Interviewer: The target is an SMI1/KNR4 family protein from Actinomycetes, with this sequence: MNKANYSERLAPAGLIFLGLMGRESPLVPPTLAALAPGYPPESGAWPRAVVGTDVPDFIAIANAGWFEISLRGGLVVDDREFLVAVEISEGDWWWAHVKLAECWDMMGAGSAAALGTGFGVPDFAMLSLAGDVIVCGTAGGDMIGAVVVNKFHDLTGLRELADWKAGWPGTPQQERHAARRWLESIDH

The starting design is a 67-residue minibinder: MNWNLMISTAERLAEAVADAYEEEGEDDIEELVEEAVEDVLKDEPSLYRGELIFQVAFNVRRIRAAR

Modelled complex:
Amino acid sequence: MNKANYSERLAPAGLIFLGLMGRESPLVPPTLAALAPGYPPESGAWPRAVVGTDVPDFIAIANAGWFEISLRGGLVVDDREFLVAVEISEGDWWWAHVKLAECWDMMGAGSAAALGTGFGVPDFAMLSLAGDVIVCGTAGGDMIGAVVVNKFHDLTGLRELADWKAGWPGTPQQERHAARRWLESIDH
Amino acid sequence: MNWNLMISTAERLAEAVADAYEEEGEDDIEELVEEAVEDVLKDEPSLYRGELIFQVAFNVRRIRAAR
């Protein structure tokens, strides 16, 4: 992998690339982390911060919302370091270790680049260094924002999905291994 | 990747596949899943085929278990 390529891809968001996590790390795979918001907790819904795209300064509001819930949820802590899902090659996703710069923009420039689908629509997955807090970018037809997922090791549906992926012949070997490794890590 | 679109598409296709299987009774679920995914990919080429098939198959399994 070209190290400078990740730095350039993440720079518009204000994310300083520190390196790729080792593939052997027992972390929830990015493809599962991105789906975690769809498995609501027993007590209701995951915390989210959203704003309508028709609201003045909605990018700034969405950025402030992302930061607030990321602090409160435990993604962003004193060192300002966390993990962000990056595409290594077509269809192959893993975790990039990053530091949040003083100037950053997840919902604007970041989502126009590596953190979005294009056209400025947020579509990202982030993970705390401890591996226990997920933050995803979210978008509806007329809103954007972020959602925080914690205690996701306790989500039966997500664990079942991981087990299914680990045994699915059509899933790339690295993803099957990563899913199995994560499941084994949370059973101990 | 467009995760939001992937999730919503997989859920919609899985409901349709589960319904078709119940009504027709002789169809191969895997064939139904592949056909539904191929039809959607004509209009949504940005979705990753392998992941969509996986998600649809998983959702169909869950829907049928609940019925």

How does it sit on the target?

Designer: Everything said here about binding, structures and outcomes alike, comes from computational prediction rather than measurement. The binder uses two patches. Near its N-terminus, W3 rests against the target's T31, A34, W93 and D123, the backbones of N2 and W3 hydrogen-bond to that same D123, and I7 meets target L35.

On the binder's third helix, F54, A57, F58 and R61 cover a surface formed by the target's E160, L161, W164, K165 and W168. Binder E51 makes a salt bridge with target K165. This design is our first reference, and a mutant replaces the reference only when it is favored.

Interviewer: What happens with E51K in the binder's third helix?

Designer: It is disfavored by the calculation. The glutamate pairs with target K165, though it also lies near the negative E175. With lysine, the binder has no reliably predicted placement. I infer that replacing the salt bridge with two positive charges costs more than relieving the repulsion gains.

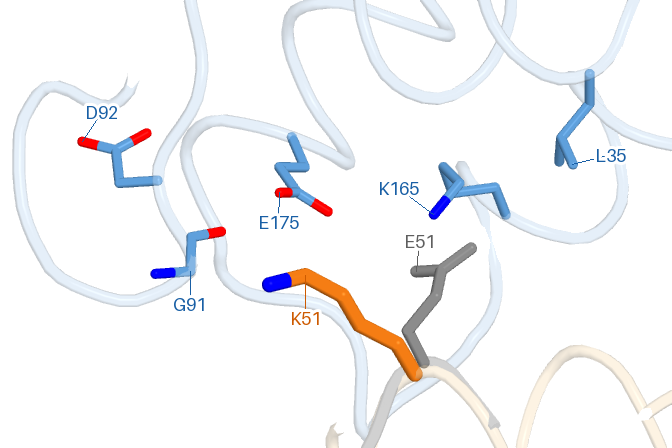
E51K is overlaid on the earlier pose, with the old side chain gray, the new one orange and target residues, including K165 and E175, blue. Throughout, dashed lines are the polar contacts of just the one model drawn; the text counts only contacts that most of the models share.

Interviewer: And W3L, in the first helix?

Designer: The calculation disfavors it. Tryptophan spans the target's T31, A34, W93 and D123, whereas the leucine mutant cannot be placed with certainty. Leucine is hydrophobic too, but probably too small to replace the broad ring.

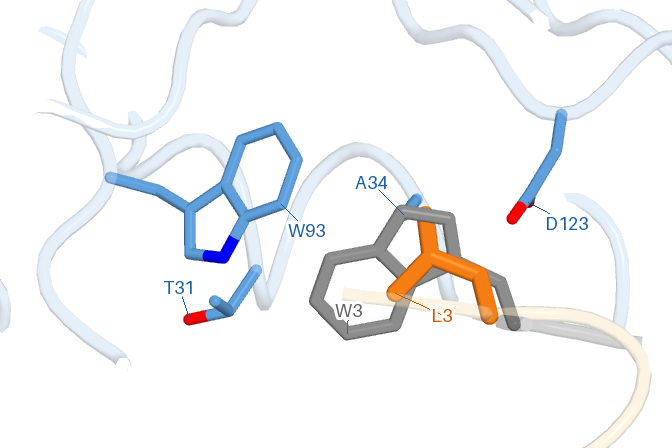
W3L is shown with target T31, A34, W93 and D123.

Interviewer: How does R62M fare, late in the third helix?

Designer: It comes out about level with the reference. The arginine only grazes target Y39 and E160, and methionine just brushes E160, so there seems little to lose in this pose. We keep R62.

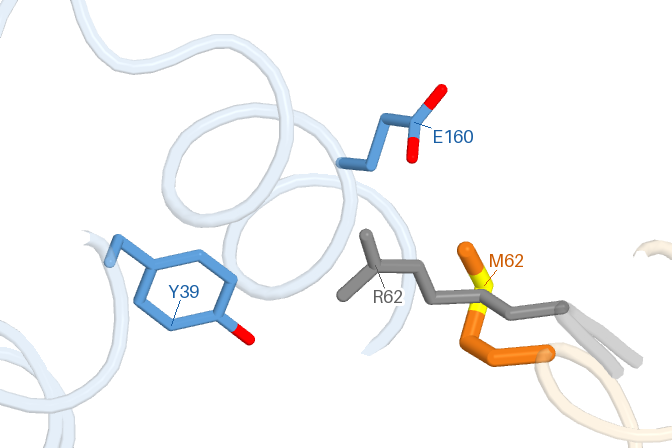
R62M appears beside target Y39 and E160.

Interviewer: What about F58N, a turn earlier?

Designer: This mutant is disfavored. Phenylalanine lies against the target's E160, L161 and W164, and with asparagine no dependable binding arrangement emerges. A small polar amide is presumably a poor cover for that largely nonpolar surface.

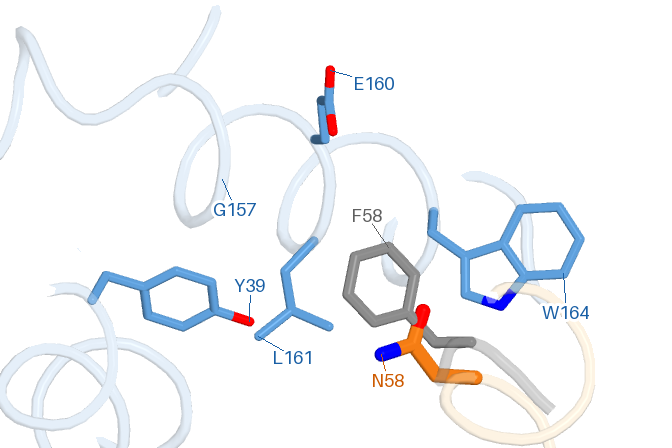
F58N is drawn with target residues including E160, L161 and W164.

Interviewer: What does I53L do on the same helix?

Designer: The calculation has no real preference. Either side chain only skims target W168, so moving the branch point appears to matter little. I53 stays.

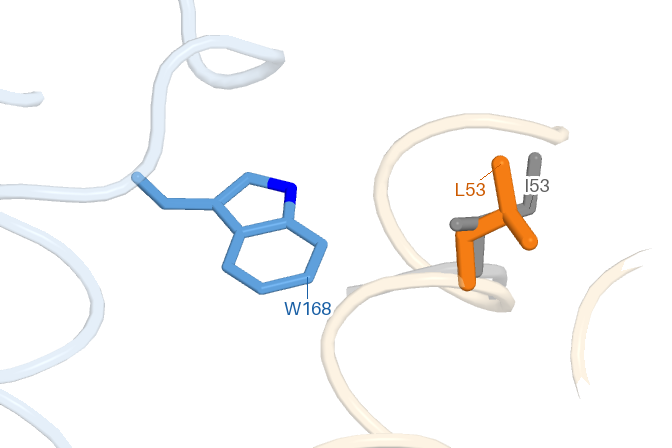
I53L is shown next to target W168.

Interviewer: And R62I?

Designer: The outcome is essentially unchanged. Like methionine, isoleucine gives up the faint touch on target Y39 and keeps the one on E160. The starting design seems indifferent to charge here, and it remains the reference.

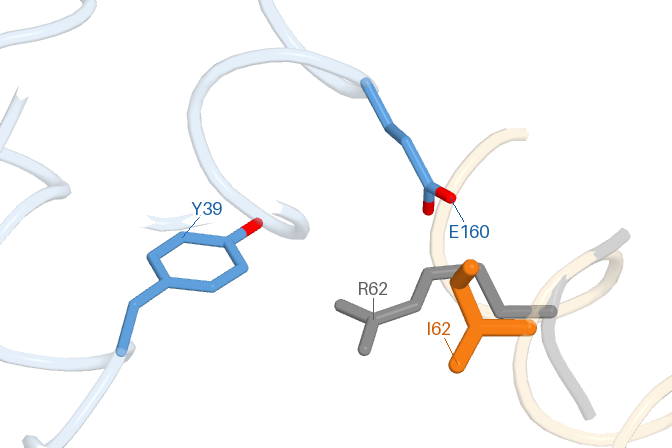
R62I appears with target Y39 and E160.

Interviewer: How about W3S?

Designer: It is disfavored by the calculation. In place of the ring's contacts with target T31, A34, W93 and D123, we get an uncertain pose. Both a polar and a nonpolar replacement fall short, which suggests that tryptophan's size and shape are what count.

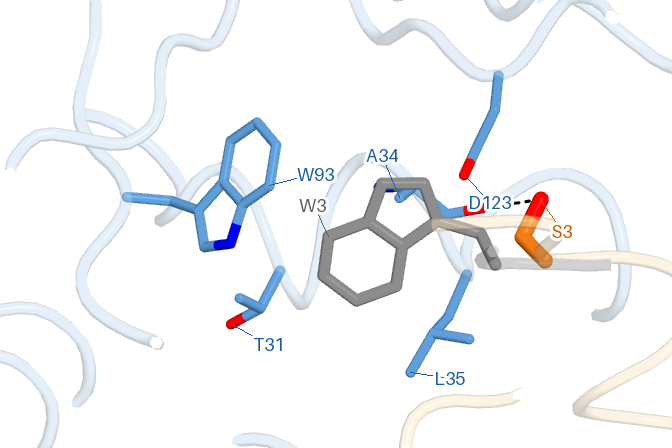
W3S is drawn among target T31, A34, L35, W93 and D123.

Interviewer: What comes of F54L, in the third helix?

Designer: The calculation strongly favors it. Phenylalanine contacts the target's L161, W164, K165 and W168. Leucine lets go of L161, keeps the others and adds a backbone hydrogen bond to W164. At the other patch, binder W3 now reaches target L35, and binder N4 hydrogen-bonds to target T138 and the backbone of G137. The smaller side chain may let the whole binder seat more snugly. This mutant becomes the reference.

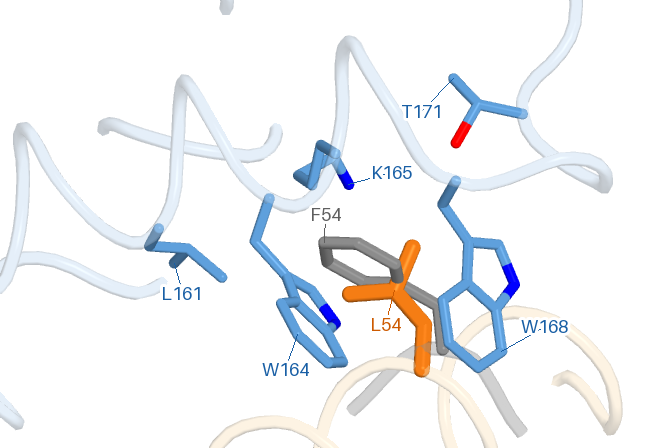
F54L is shown with target L161, W164, K165, W168 and T171.

Interviewer: On that background, what does R62K do?

Designer: It is disfavored. In the new reference, R62 leans on target Y39 and forms a salt bridge with E160. Lysine keeps the bridge but loses Y39. Binder W3 and Q55 also leave target L35, and binder N4 loses its hydrogen bond to target T138. The earlier mutations here replace a barely engaged arginine; once it is engaged, charge alone apparently cannot substitute for it.

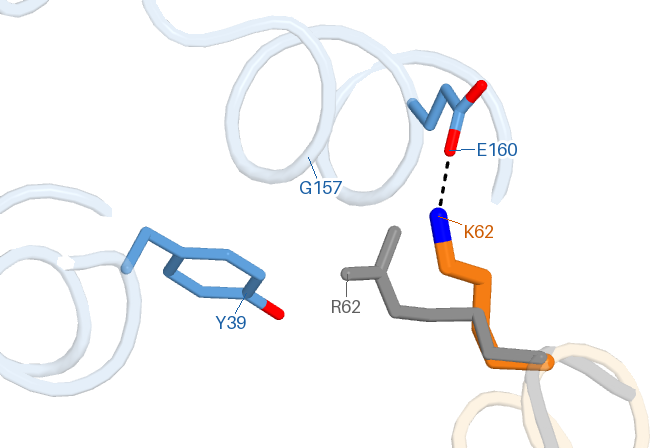
R62K appears with target Y39, G157 and E160.

Interviewer: And N2D, in the N-terminal loop?

Designer: The calculation disfavors that mutation. Both residues touch target T117, but aspartate loses the backbone hydrogen bond to target D123 and puts a negative charge beside it. Repulsion may explain why binder N4 also loses its bonds to target G137 and T138, and binder W3 its contact with target L35.

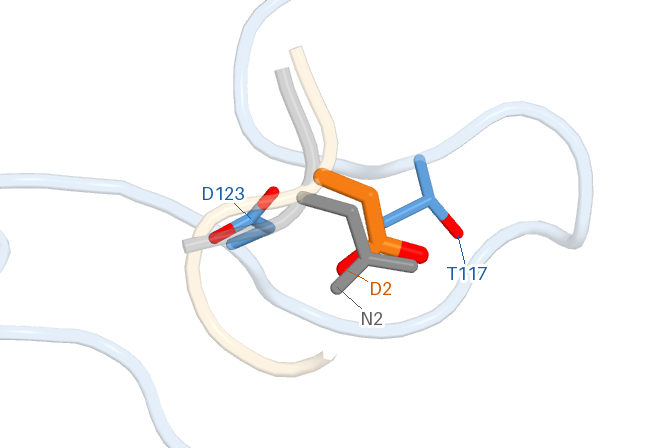
N2D is drawn beside target T117 and D123.

Interviewer: What about S46L, in the loop before the third helix?

Designer: That one is heavily disfavored. Serine has no consistent contact with the target, while leucine reaches target F119, and binder N4 loses its bond to the target's G137 backbone. These changes don't readily explain so large a setback, but an added hydrophobic contact is clearly no guarantee of improvement.

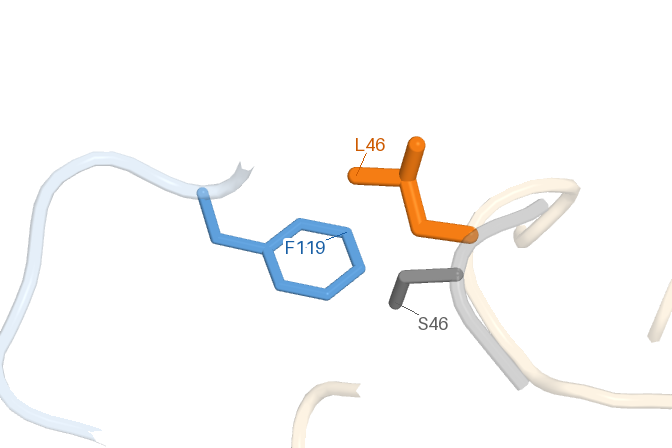
S46L is shown with target F119.

Interviewer: How does F58W fare?

Designer: It is strongly disfavored by the calculation. Tryptophan retains target E160, L161 and W164, and hydrogen-bonds to Y39 where phenylalanine lies against it. Meanwhile, binder N4 loses its bond to target G137 and its packing against T138, and binder Q55 leaves target L35. The larger ring may nudge the binder out of position. Taken with F58N, this suggests a site suited to phenylalanine's size and nonpolar character.

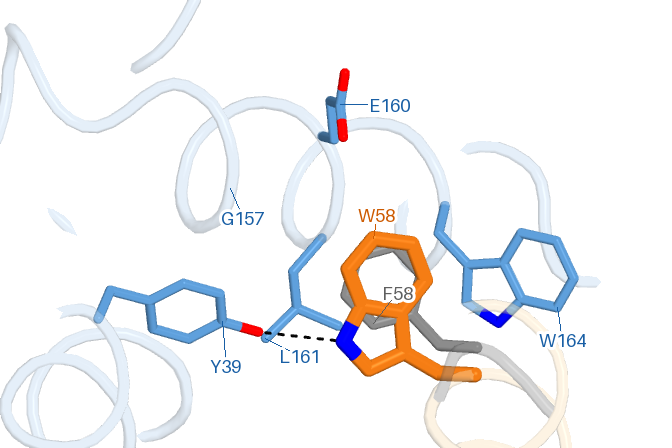
F58W appears among target Y39, G157, E160, L161 and W164.

Interviewer: And its neighbor, A57S?

Designer: It is neither favored nor disfavored. Serine sits against target W168 as alanine does, although binder Q55 loses contact with target L35. Either small side chain seems to fit, and we keep alanine.

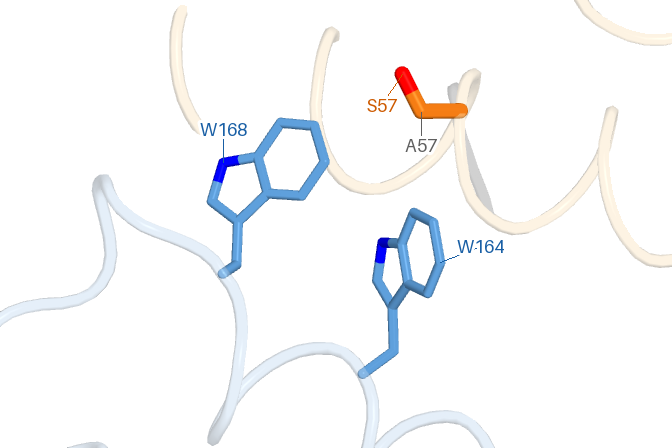
A57S is drawn with target W164 and W168.

Interviewer: What happens with N4E, in the first helix?

Designer: The calculation disfavors it. Asparagine hydrogen-bonds to the target's D123 and T138 and to the backbones of P122 and G137. Glutamate keeps only T138. Binder M1 gains a backbone bond to target D123, but the binder's W3, Y48 and Q55 lose the target's W93, E87 and L35, respectively. A longer, charged side chain probably cannot reproduce the amide's network.

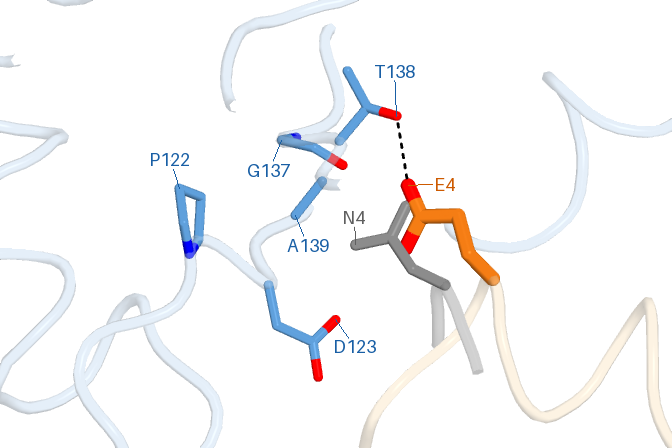
N4E is shown with target P122, D123, G137, T138 and A139.

Interviewer: What about M1D, at the tip of the chain?

Designer: It is disfavored by a wide margin. Methionine makes only glancing contact with target W93, T117 and D123. Aspartate brings its negative charge close to D123, and binder N4 loses its bond to target G137 and its packing against T138. As with N2D, repulsion plausibly disturbs the patch.

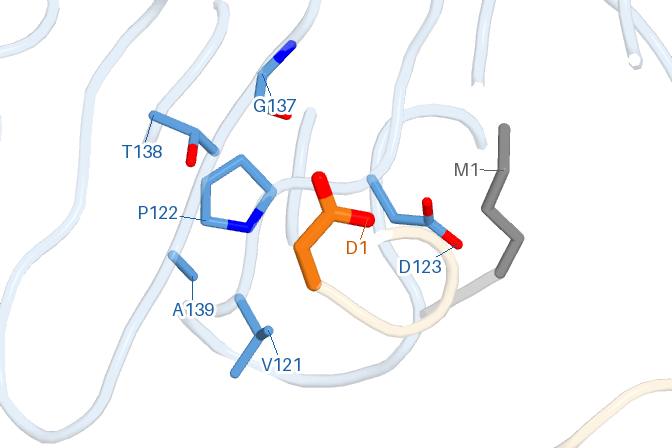
M1D is shown with the old binder overlaid on the new pose, near target residues including D123, G137 and T138.

Interviewer: And E51A?

Designer: The calculation strongly disfavors it. The salt bridge to target K165 disappears, and the binder shifts, with alanine landing against target L35. The backbones of binder M1 and N2 find new hydrogen bonds along target G137 to A139, but binder W3 loses target T31, L35 and W93. Together with E51K, this suggests that the glutamate holds the binder in register.

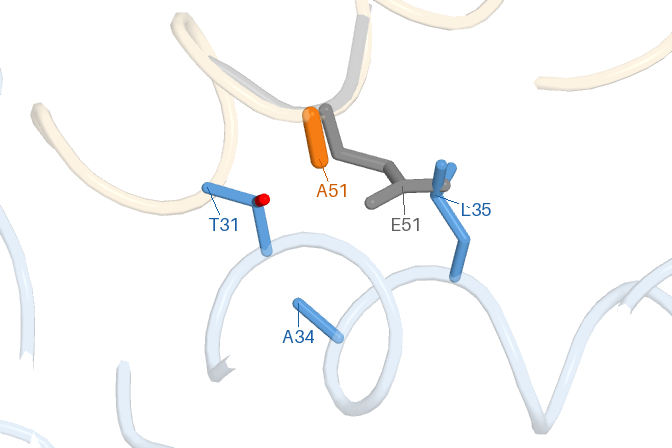
E51A is shown with the old binder overlaid on the new pose, beside target T31, A34 and L35.

Interviewer: How does N4D come out?

Designer: This mutant is disfavored. Aspartate keeps target T138 and bonds to the backbone of A139, but gives up asparagine's bonds to P122, D123 and G137. Binder W3 also loses target W93, and binder F58 loses target Y39. Since aspartate matches asparagine in size, the likely problem for both acids is their charge and the missing amide hydrogen-bond donor.

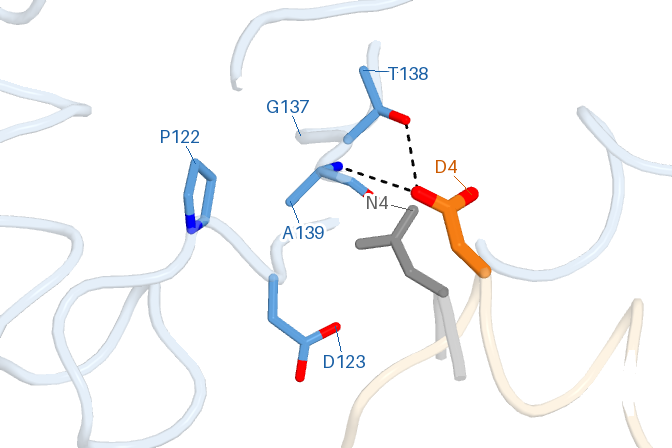
N4D appears with target P122, D123, G137, T138 and A139.

Interviewer: What does Q55L do, in the third helix?

Designer: It is favored by the calculation. Glutamine rests against target L35 alone, whereas leucine spans L35 and L161. Binder N59 also gains packing and a hydrogen bond with target Y39. A nonpolar side chain seems to suit the space between these target leucines, and it restores a contact with L161 that F54L gives up. The mutation is carried forward.

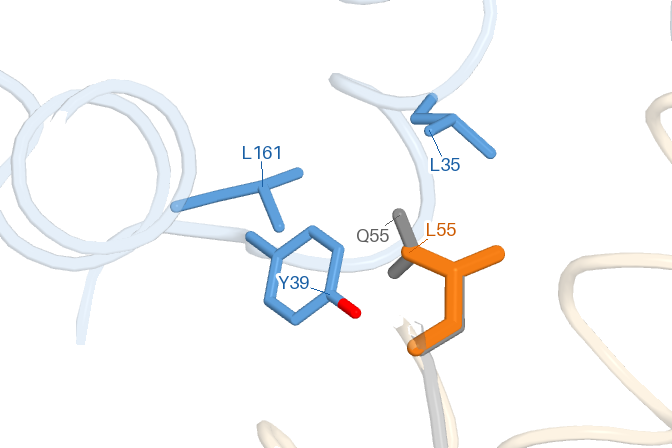
Q55L is drawn with target L35, Y39 and L161.

Interviewer: Which design is best overall?

Designer: The one carrying F54L and Q55L. The calculation favors it strongly over the start and predicts its interface with confidence. Its sequence is: MNWNLMISTAERLAEAVADAYEEEGEDDIEELVEEAVEDVLKDEPSLYRGELILLVAFNVRRIRAAR

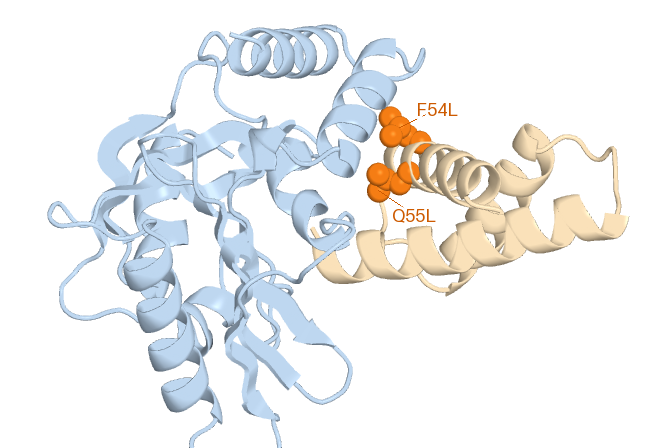
The final complex shows the target in pale blue and the binder in pale orange, with the F54L and Q55L side chains as orange spheres.

Interviewer: So what does this target want from a binder?

Designer: The predictions favor keeping both patches seated together. At the binder's N-terminus, that means a broad aromatic ring, W3, against the target's T31, A34, L35 and W93, and a neutral amide, N4, bonding around target P122 and D123.

Along the binder's third helix, they favor E51 paired with target K165, leucine at 54 against target W164 and W168, leucine at 55 between target L35 and L161, and phenylalanine at 58 against target Y39, L161 and W164. Once L54 is present, arginine is preferred to lysine at 62, where it engages both target Y39 and E160. Binder positions 53 and 57 tolerate the modest changes tried.

The predictions argue against acidic residues at binder positions 1, 2 and 4, near target D123, and against shrinking the binder's W3, removing the negative charge at 51, putting leucine at 46, or making 58 either bulkier or small and polar.